Designing a minibinder for phage tail assembly chaperone G

The site on phage tail assembly chaperone G from Vagococcus salmoninarum posed a problem of mixed chemistry. Nonpolar side chains lay beside glutamates and glutamines on its helices, next to a proline-rich tail, so a binder had to cover greasy surface without leaving polar groups cut off from both water and partners. All structures and binding outcomes described here were computed, and none came from an experiment.

Target sequence: MSKIKEFKLELFDEKTEGVETITVHKFVSTGDLYETIEVAERFENPELTFKEQIDTAMGVITSVFGGQKTSDGKKVDAKLIKERLSSEDFMTVAQEIIMIKTGQDPNWTPPVAN

Starting binder, 75 residues: MDPYEYTEEEKRRIREAQEAIERLIREGASEEEVAELARRELAEFRRAFPDAISAQMSLQFFVFAILVLHRIRNQ

This is the structural model for those sequences.
């Protein structure tokens, strides 16, 4: 069993009009667990605005992928994620990171309405 | 309307959904029972507010966080 976890992020590549997958292998520490629990507790707050929720999720994504490079030499940061991450994938990517960092099965699907 | 703002009715329904789920947790329901309620609350919210995409996403995140924390706290 590996203590190294795999994280994937799919970004749109304008030149190929396809998707580039960035893969990060990272040791998930007890510190990561504690930080991730704090993030989940923040999401439990019913007073959290949608913007605050999105900004918090962006922080989760950049905590893993920030500083990585795309094939066209761009640094992954919040601006690049806003430009290249599909709006359909944004919630899923953040949730998957939270699940992995808390030792949960990444295949566990959150409740979905018809 | 600002796409980042909820109406007061949407906020109320989100709080009601969260409270229903949290009440079921406090009553000692199984993880499966809590997940079933969460699915129903999301489906009902989408039916009540089919055009409120940001509110639907927000409720999905709230429900996700509650379920993850419930699992962690019961380990």
């Amino acid at each position: 069993m590996s203590k190294i976890k795999e994280f994937k992020l799919e970004l749109f590549d304008e030149k190929t009009e396809g998707v580039e997958t960035i893969t990060v292998h990272k040791f998930v520490s007890t510190g990561d667990l504690y930080e991730t629990i704090e993030v989940a507790e923040r999401f439990e707050n019913p007073e959290l605005t949608f913007k605050e929720q999105i900004d918090t999720a962006m922080g989760v994504i950049t905590s893993v992928f920030g500083g990585q490079k795309t094939s066209d030499g761009k640094k992954v940061d919040a601006k690049l994620i806003k430009e290249r991450l599909s709006s359909e994938d944004f919630m899923t990517v953040a949730q998957e990171i939270i699940m992995i960092k808390t030792g949960q099965d990444p295949n566990w699907t959150p409740p979905v309405a018809n | 309307m600002d796409p980042y703002e909820y109406t007061e009715e949407e906020k109320r329904r989100i709080r009601e959904a969260q409270e229903a789920i949290e009440r079921l947790i406090r009553e000692g329901a199984s993880e499966e029972e809590v997940a079933e309620l969460a699915r129903r609350e999301l489906a009902e919210f989408r039916r009540a507010f089919p055009d409120a995409i940001s509110a639907q996403m927000s409720l999905q995140f709230f429900v996700f966080a509650i379920l993850v924390l419930h699992r962690i706290r019961n380990q």

The binder laid its third helix across the site, with its N-terminal loop beside target F50 and its second helix near target P111 in the tail. Each variant was compared with the parent, the best design up to that point, and its mutations were carried forward only if it came out ahead.

The first variant, Y6F with S58N, came out ahead in the prediction and became the parent. In the binder's loop, F6 met target F50 as the tyrosine had. On the third helix, N58 kept the serine's hydrogen bond to target Q53, added one involving the backbone, and rested against F50 and Q53. The longer amide plausibly suited this partly polar spot, though neither mutation was tried alone.

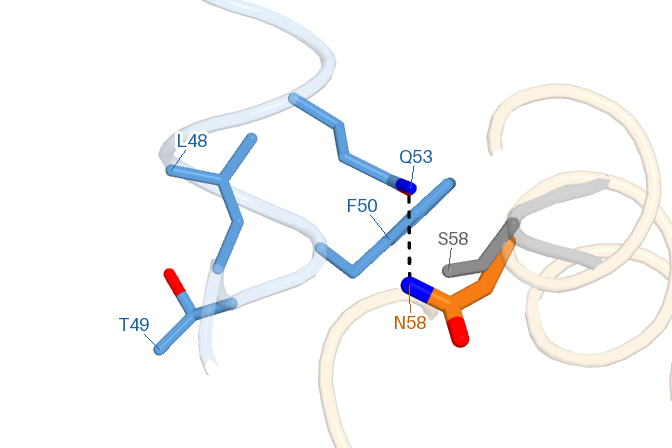
S58N near target F50 and Q53, with the old side chain gray, the new one orange and target residues blue. Here and below, any dashes link polar atoms that lie close in one sampled model; the text goes by what most predictions agree on, which may be fewer bonds.

R15I with S54A had a negative predicted effect. Binder position 15, on the first helix, made no lasting target contact before or after, while A54 on the third helix lay against target F50 as the serine had. Binder Q18 lost its contact with target P46, but the mutated positions themselves offered no clear explanation.

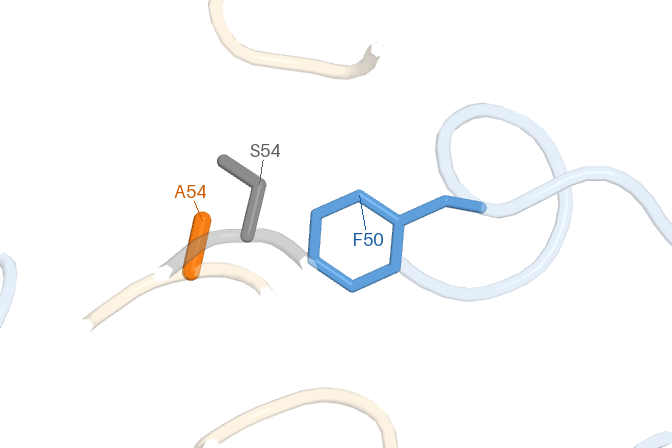
S54A beside target F50.

F6Y with F61W finished about level in the prediction, so the parent stayed. The restored tyrosine still met target F50. On the third helix, W61 kept the phenylalanine's contacts with target F43, Q53, A57 and M91 and extended to A94, Q95 and I98. The pocket apparently had room for a larger ring, although a gain there could have been offset at position 6.

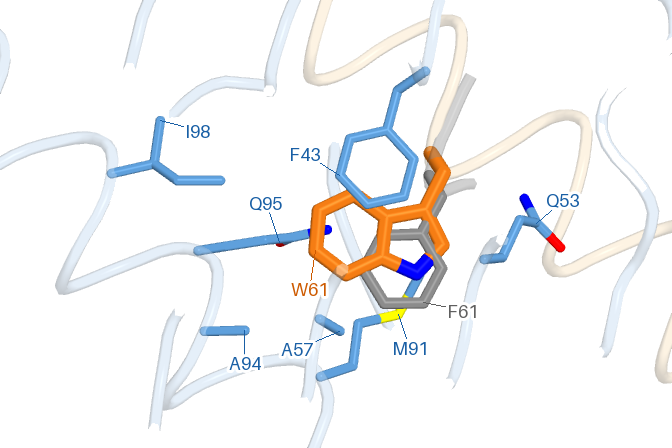
F61W among target F43, M91, Q95 and I98.

For Y4F, R39A and I66V, the predicted effect was positive, and all were kept. Binder F4 in the loop still lay against target F50 and K51, and V66 on the third helix still met target E44. On the second helix, A39 settled against target P111, whereas the parent's arginine had made no stable contact. A methyl group may have suited the proline ring better than a long, charged chain, but its share of the gain was not isolated.

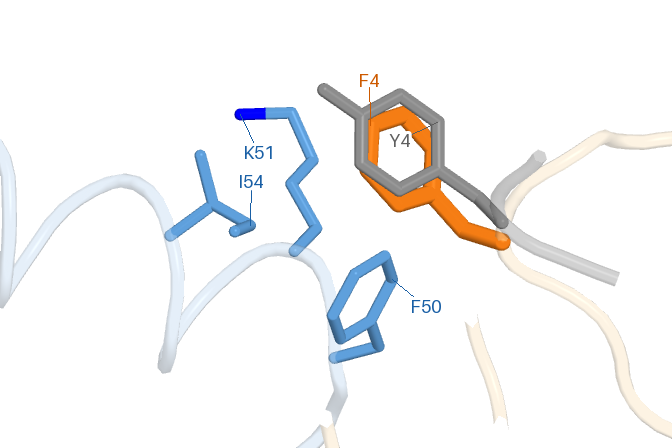
Y4F near target F50, K51 and I54.

M57N with R71D, both on the third helix, came out far behind in the prediction. Binder N57 still touched target F50 and M91, but placed an amide between nonpolar groups, probably at a cost in lost hydration. Binder D71 formed a hydrogen bond to target Q104 but gave up the arginine's packing against Q104 and W108. Either change could have done the damage.

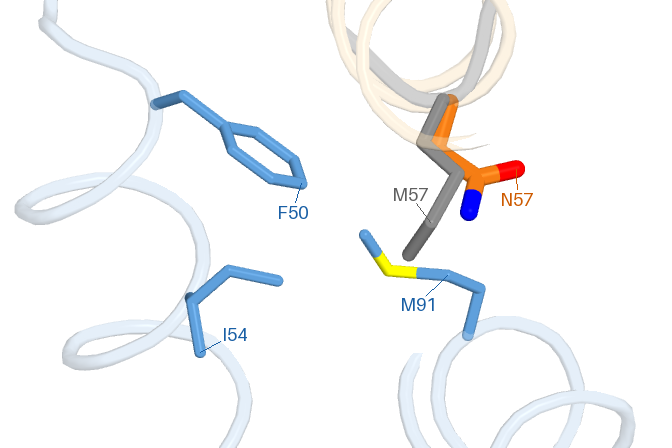
M57N near target F50, I54 and M91.

The predicted effect of F6Q with R71I was strongly negative. In the parent, binder F6 had rested on target F50, and binder R71 on target Q104 and W108. The variant could not be placed reliably on the target, so its contacts were unknown. Losing an aromatic ring in the loop and a long side chain near the tail were both plausible causes.

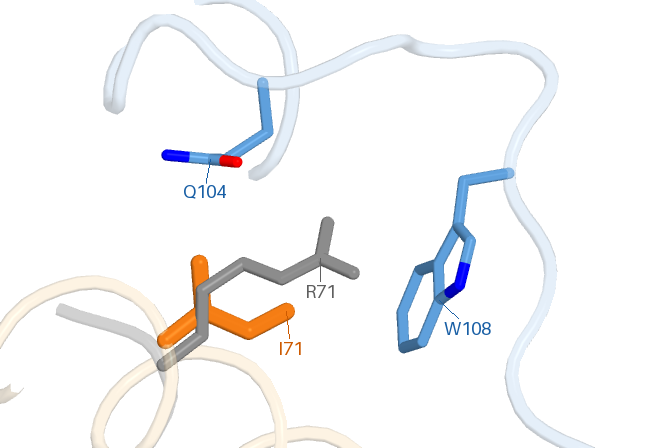
R71I near target Q104 and W108.

R46L, F62L and R73Y together also fell far behind in the prediction, again without a dependable binding geometry. In the parent, R46 on the second helix had only grazed target V112. On the third helix, F62 had met target E44, and R73 had formed salt bridges with target E41 and E44. Removing the positive charge opposite those glutamates was a reasonable suspect.

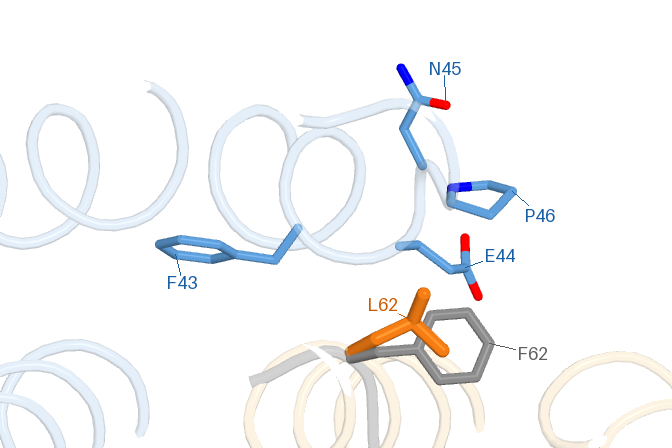
F62L near target F43, E44 and P46.

A35Y with S54G came out far ahead in the prediction and became the parent. On the second helix, A35 had scarcely reached target P111, but Y35 lay against W108, P110 and P111 and hydrogen-bonded to the backbone of T109. Binder L42, R46 and V63 also gained tail contacts, while G54 retained only a faint touch on target F50. Aromatic rings fit well against prolines, and an exposed backbone offers partners for a hydroxyl, so the tyrosine seemed the likelier contributor, though the glycine may have helped.

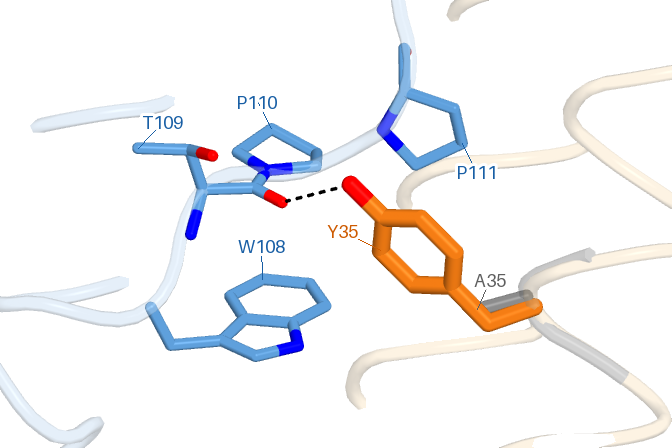
A35Y beside target W108, T109, P110 and P111.

Y35A, G54P and A65F had a large negative predicted effect. Binder A35 kept only target P111 from the tyrosine's contacts, and binder L42 and R46 lost their hold on the tail. On the third helix, P54 met target F50, while F65 reached target V39 and I98 in addition to the alanine's partners, A40 and F43. These additions evidently did not make up for the loosened tail, and may have brought strain of their own.

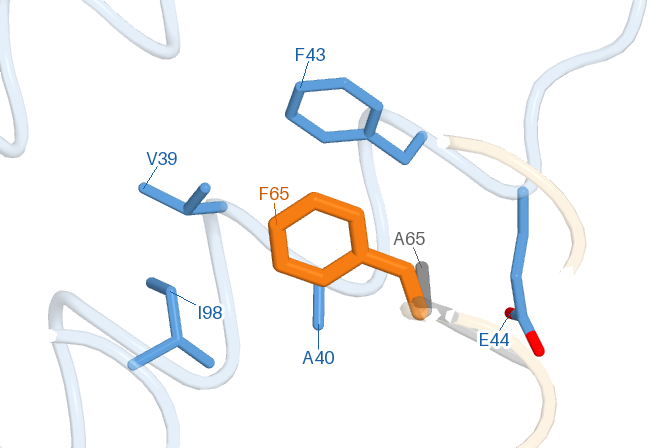
A65F among target V39, A40, F43 and I98.

With E22T, L69F and R71Y, the design dropped far behind in the prediction, and no trustworthy placement emerged. In the parent, E22 on the first helix had brushed target E44 and P46, L69 on the third had fitted against target A40, E41 and E44, and R71 had engaged target Q104 and W108. Rigid rings may have fitted poorly where the leucine and arginine had been.

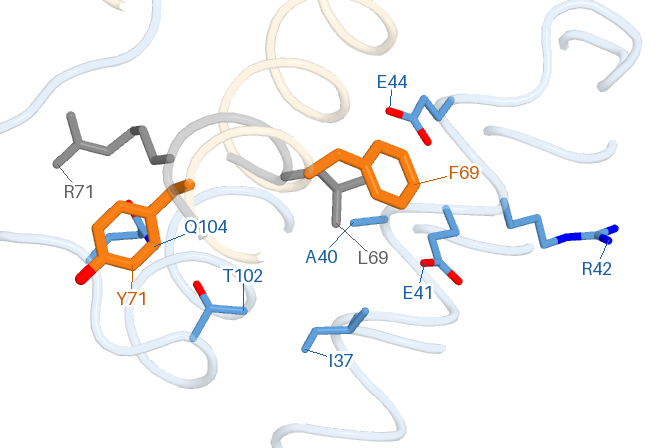
L69F and R71Y overlaid on the parent's pose, near target A40, E41, E44 and Q104.

The predicted effect of F6M with R71N was sharply negative. Binder M6 did not hold the phenylalanine's contact with target F50, and binder F4 and N58 lost target K51 and F50, respectively. Binder N71 preserved the hydrogen bond to target Q104 but no longer reached W108. Both ends of the interface thus lost packing, which probably explained the decline.

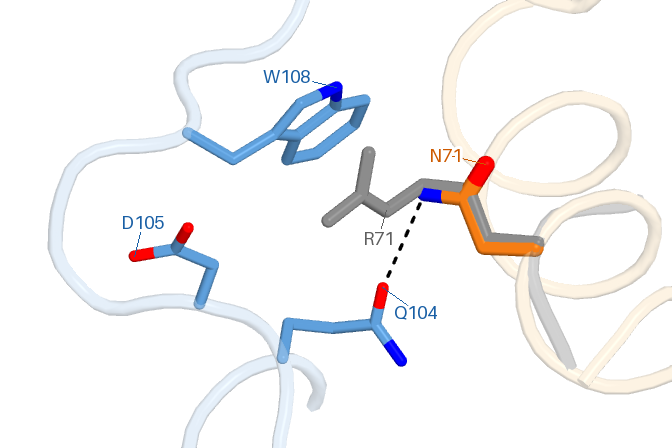
R71N near target Q104, D105 and W108.

R71L with R73Y left the variant far behind in the prediction. Binder L71 kept target W108 and lost the hydrogen bond to Q104, the reverse of what asparagine had done. Binder Y73 replaced the salt bridges to target E41 and E44 with a hydrogen bond to E41, and binder Y35 lost its bond to target T109. Arginine may have suited position 71 because it combined a long nonpolar stem with a polar tip.

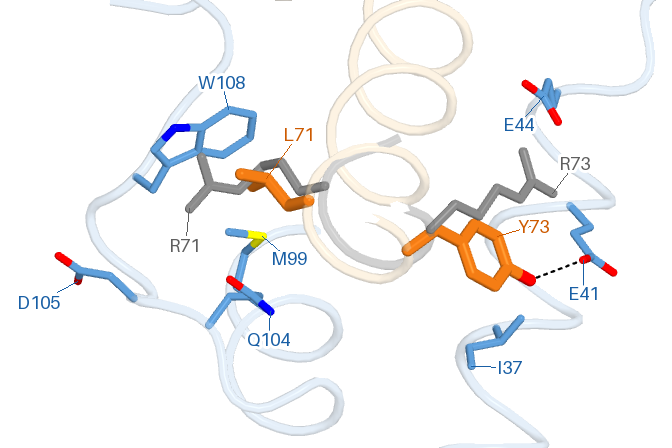
R71L and R73Y near target E41, E44, Q104 and W108.

Y35A with R46K had a strongly negative predicted effect. Binder A35 again touched only target P111, giving up W108, P110 and the bond to T109, and binder L42 and V63 came away from P111. Binder K46 merely skimmed target N114, where arginine had met A113 and N114. Since G54 was still present, the result strengthened the case for the tyrosine, although the lysine could have shared the blame.

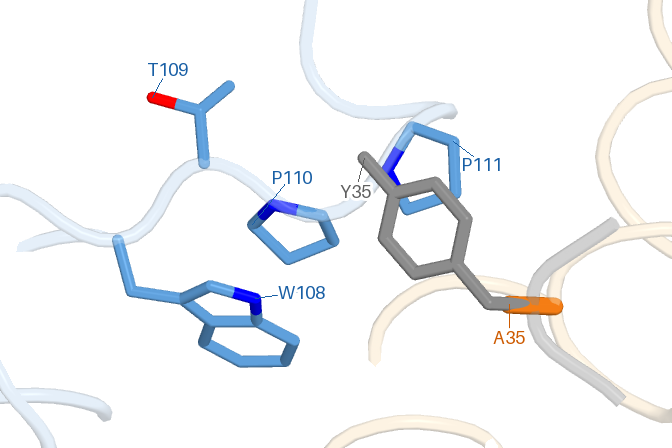
Y35A beside target W108, T109, P110 and P111.

Q60S, L69I and R73K, all on the third helix, came out far behind in the prediction. Binder S60 kept target M91 but lost the glutamine's contact with V112 and its hydrogen bond to the A113 backbone. Binder I69 had the same neighbors as the leucine, whereas K73 formed no persistent contact in place of the salt bridges. Positive charge alone apparently did not reproduce the reach and hydrogen bonding of arginine.

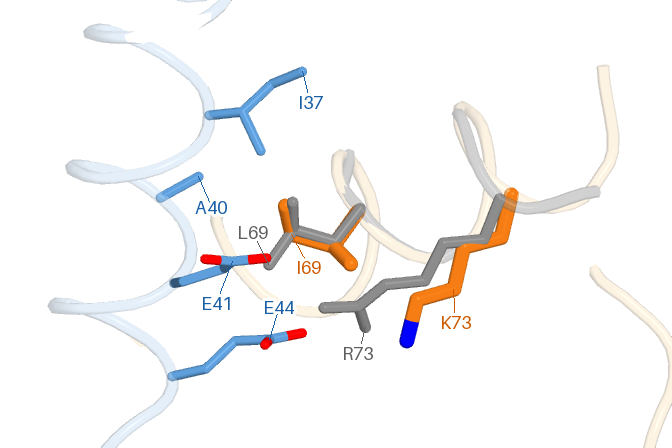
L69I and R73K near target A40, E41 and E44.

For F4Y, F61Q and V68I, the predicted effect was negative. Binder Y4 added target I54 to its contacts, and I68 on the third helix added target Q104 to W108. Binder Q61 gained a hydrogen bond to target Q95 but lost A57. Putting an amide in a largely nonpolar pocket probably cost more than the new bond returned.

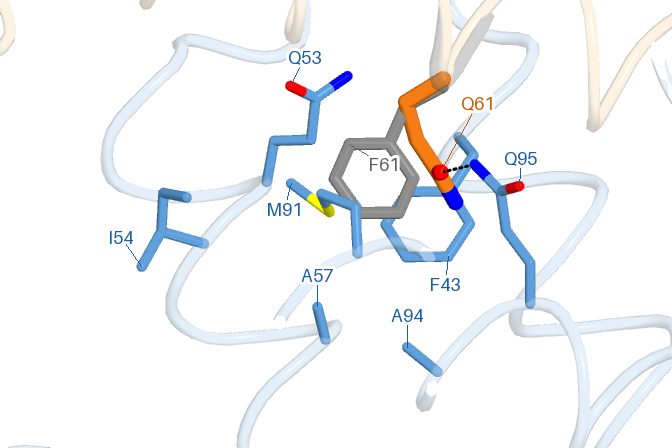
F61Q among target F43, Q53, M91 and Q95.

R46Y, Q60H and F64W put the design far behind in the prediction. Neither Y46 nor H60 of the binder stayed in contact with the target, which removed their links to the end of the tail, and binder Y35 lost its bond to target T109. On the third helix, W64 met target Q95, I98, M99 and P110 just as phenylalanine had. The weakened hold on the tail seemed the best explanation.

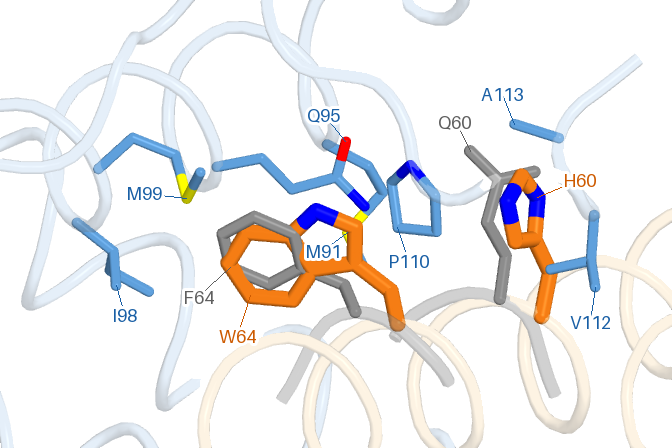
F64W and Q60H near target M91, I98, P110 and A113.

Y35R with V63L had a large negative predicted effect. Binder R35 only glanced off target W108, without the tyrosine's proline contacts or backbone hydrogen bond. On the third helix, L63 lost the valine's contact with target P111 despite being larger. The tail appeared to need a matching shape more than side-chain length.

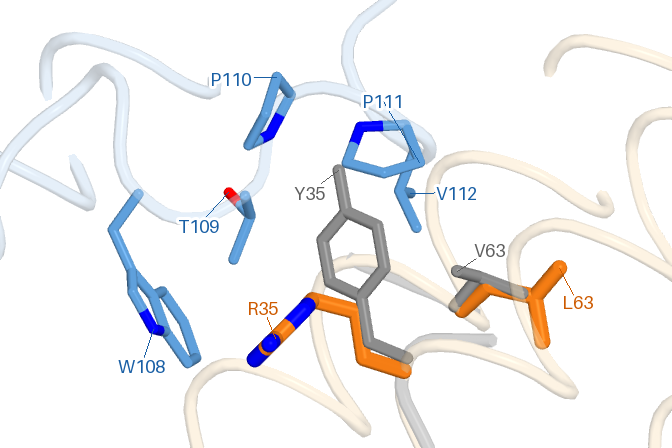
Y35R and V63L near target W108, P110 and P111.

P3F with Q60F trailed the parent by a wide margin in the prediction. In the binder's loop, F3 met target F50 more fully than proline had. Binder F60 spread over target M91, Q95, P110, V112 and A113, but could not make the glutamine's hydrogen bond to the A113 backbone. Covering that backbone without offering it a partner may have outweighed the added packing.

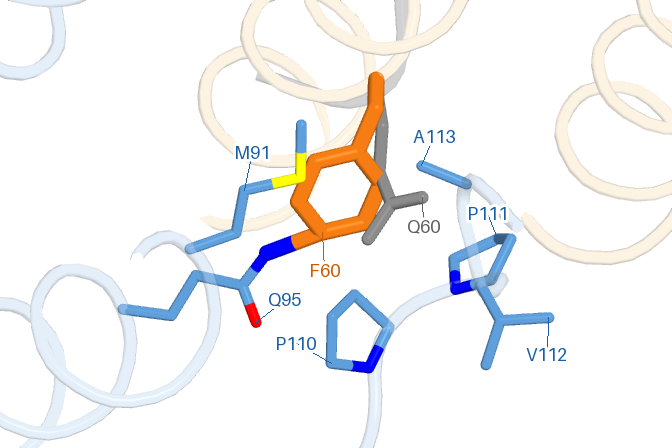
Q60F near target M91, Q95, V112 and A113.

R46A with A65G came out ahead in the prediction, and both were kept. Binder A46 retained target A113 while letting go of N114, and G65 only brushed target A40, F43 and E44, where alanine had sat against A40 and F43. Elsewhere, binder Q56 gained target A113 and binder F62 gained target P46. Smaller residues may have let their neighbors settle closer, even though glycine usually costs helix stability.

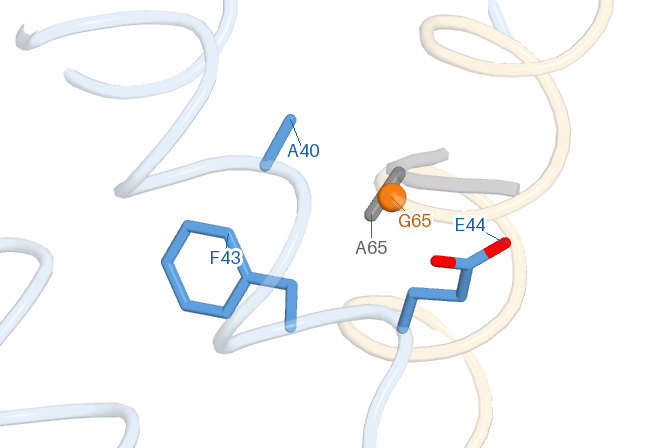
A65G near target A40, F43 and E44.

That variant was the best overall and stood far ahead of the start in the prediction. It carried Y4F, Y6F, A35Y, R39A, R46A, S54G, S58N, A65G and I66V.

Final binder: MDPFEFTEEEKRRIREAQEAIERLIREGASEEEVYELAARELAEFARAFPDAIGAQMNLQFFVFGVLVLHRIRNQ

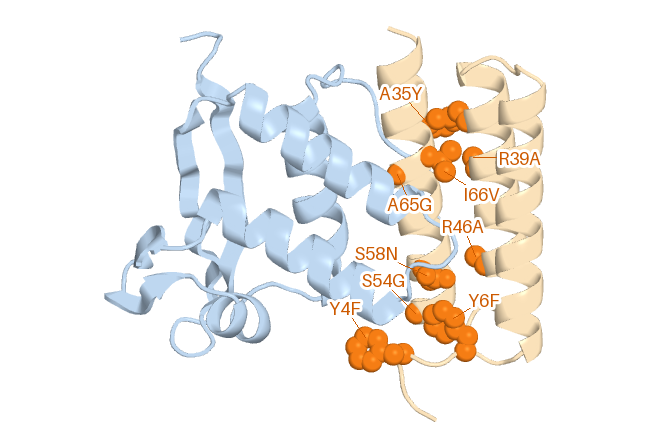
The final complex, with the target pale blue, the binder pale orange and side chains that differ from the start as orange spheres.

Because mutations always came in groups, the preferences of single positions remained inferences. The predictions favored a nonpolar face on the binder's third helix, with M57, an aromatic ring at 61, F64 and L69 covering the target's helices. Around target F50 they favored aromatic rings at binder positions 4 and 6, with binder N58 bonding to target Q53. They also favored a firm hold on the target's tail, through binder Y35 against its prolines and hydrogen bonds from Y35 and Q60 to its backbone.

Arginine was favored at binder position 71, facing target Q104 and W108, and at 73, facing the target's glutamates, while small residues suited binder positions 39, 46, 54 and 65. The predictions argued against polar replacements at binder positions 57 and 61, against exchanging either arginine, and against trading a hydrogen bond to the tail's backbone for extra nonpolar bulk.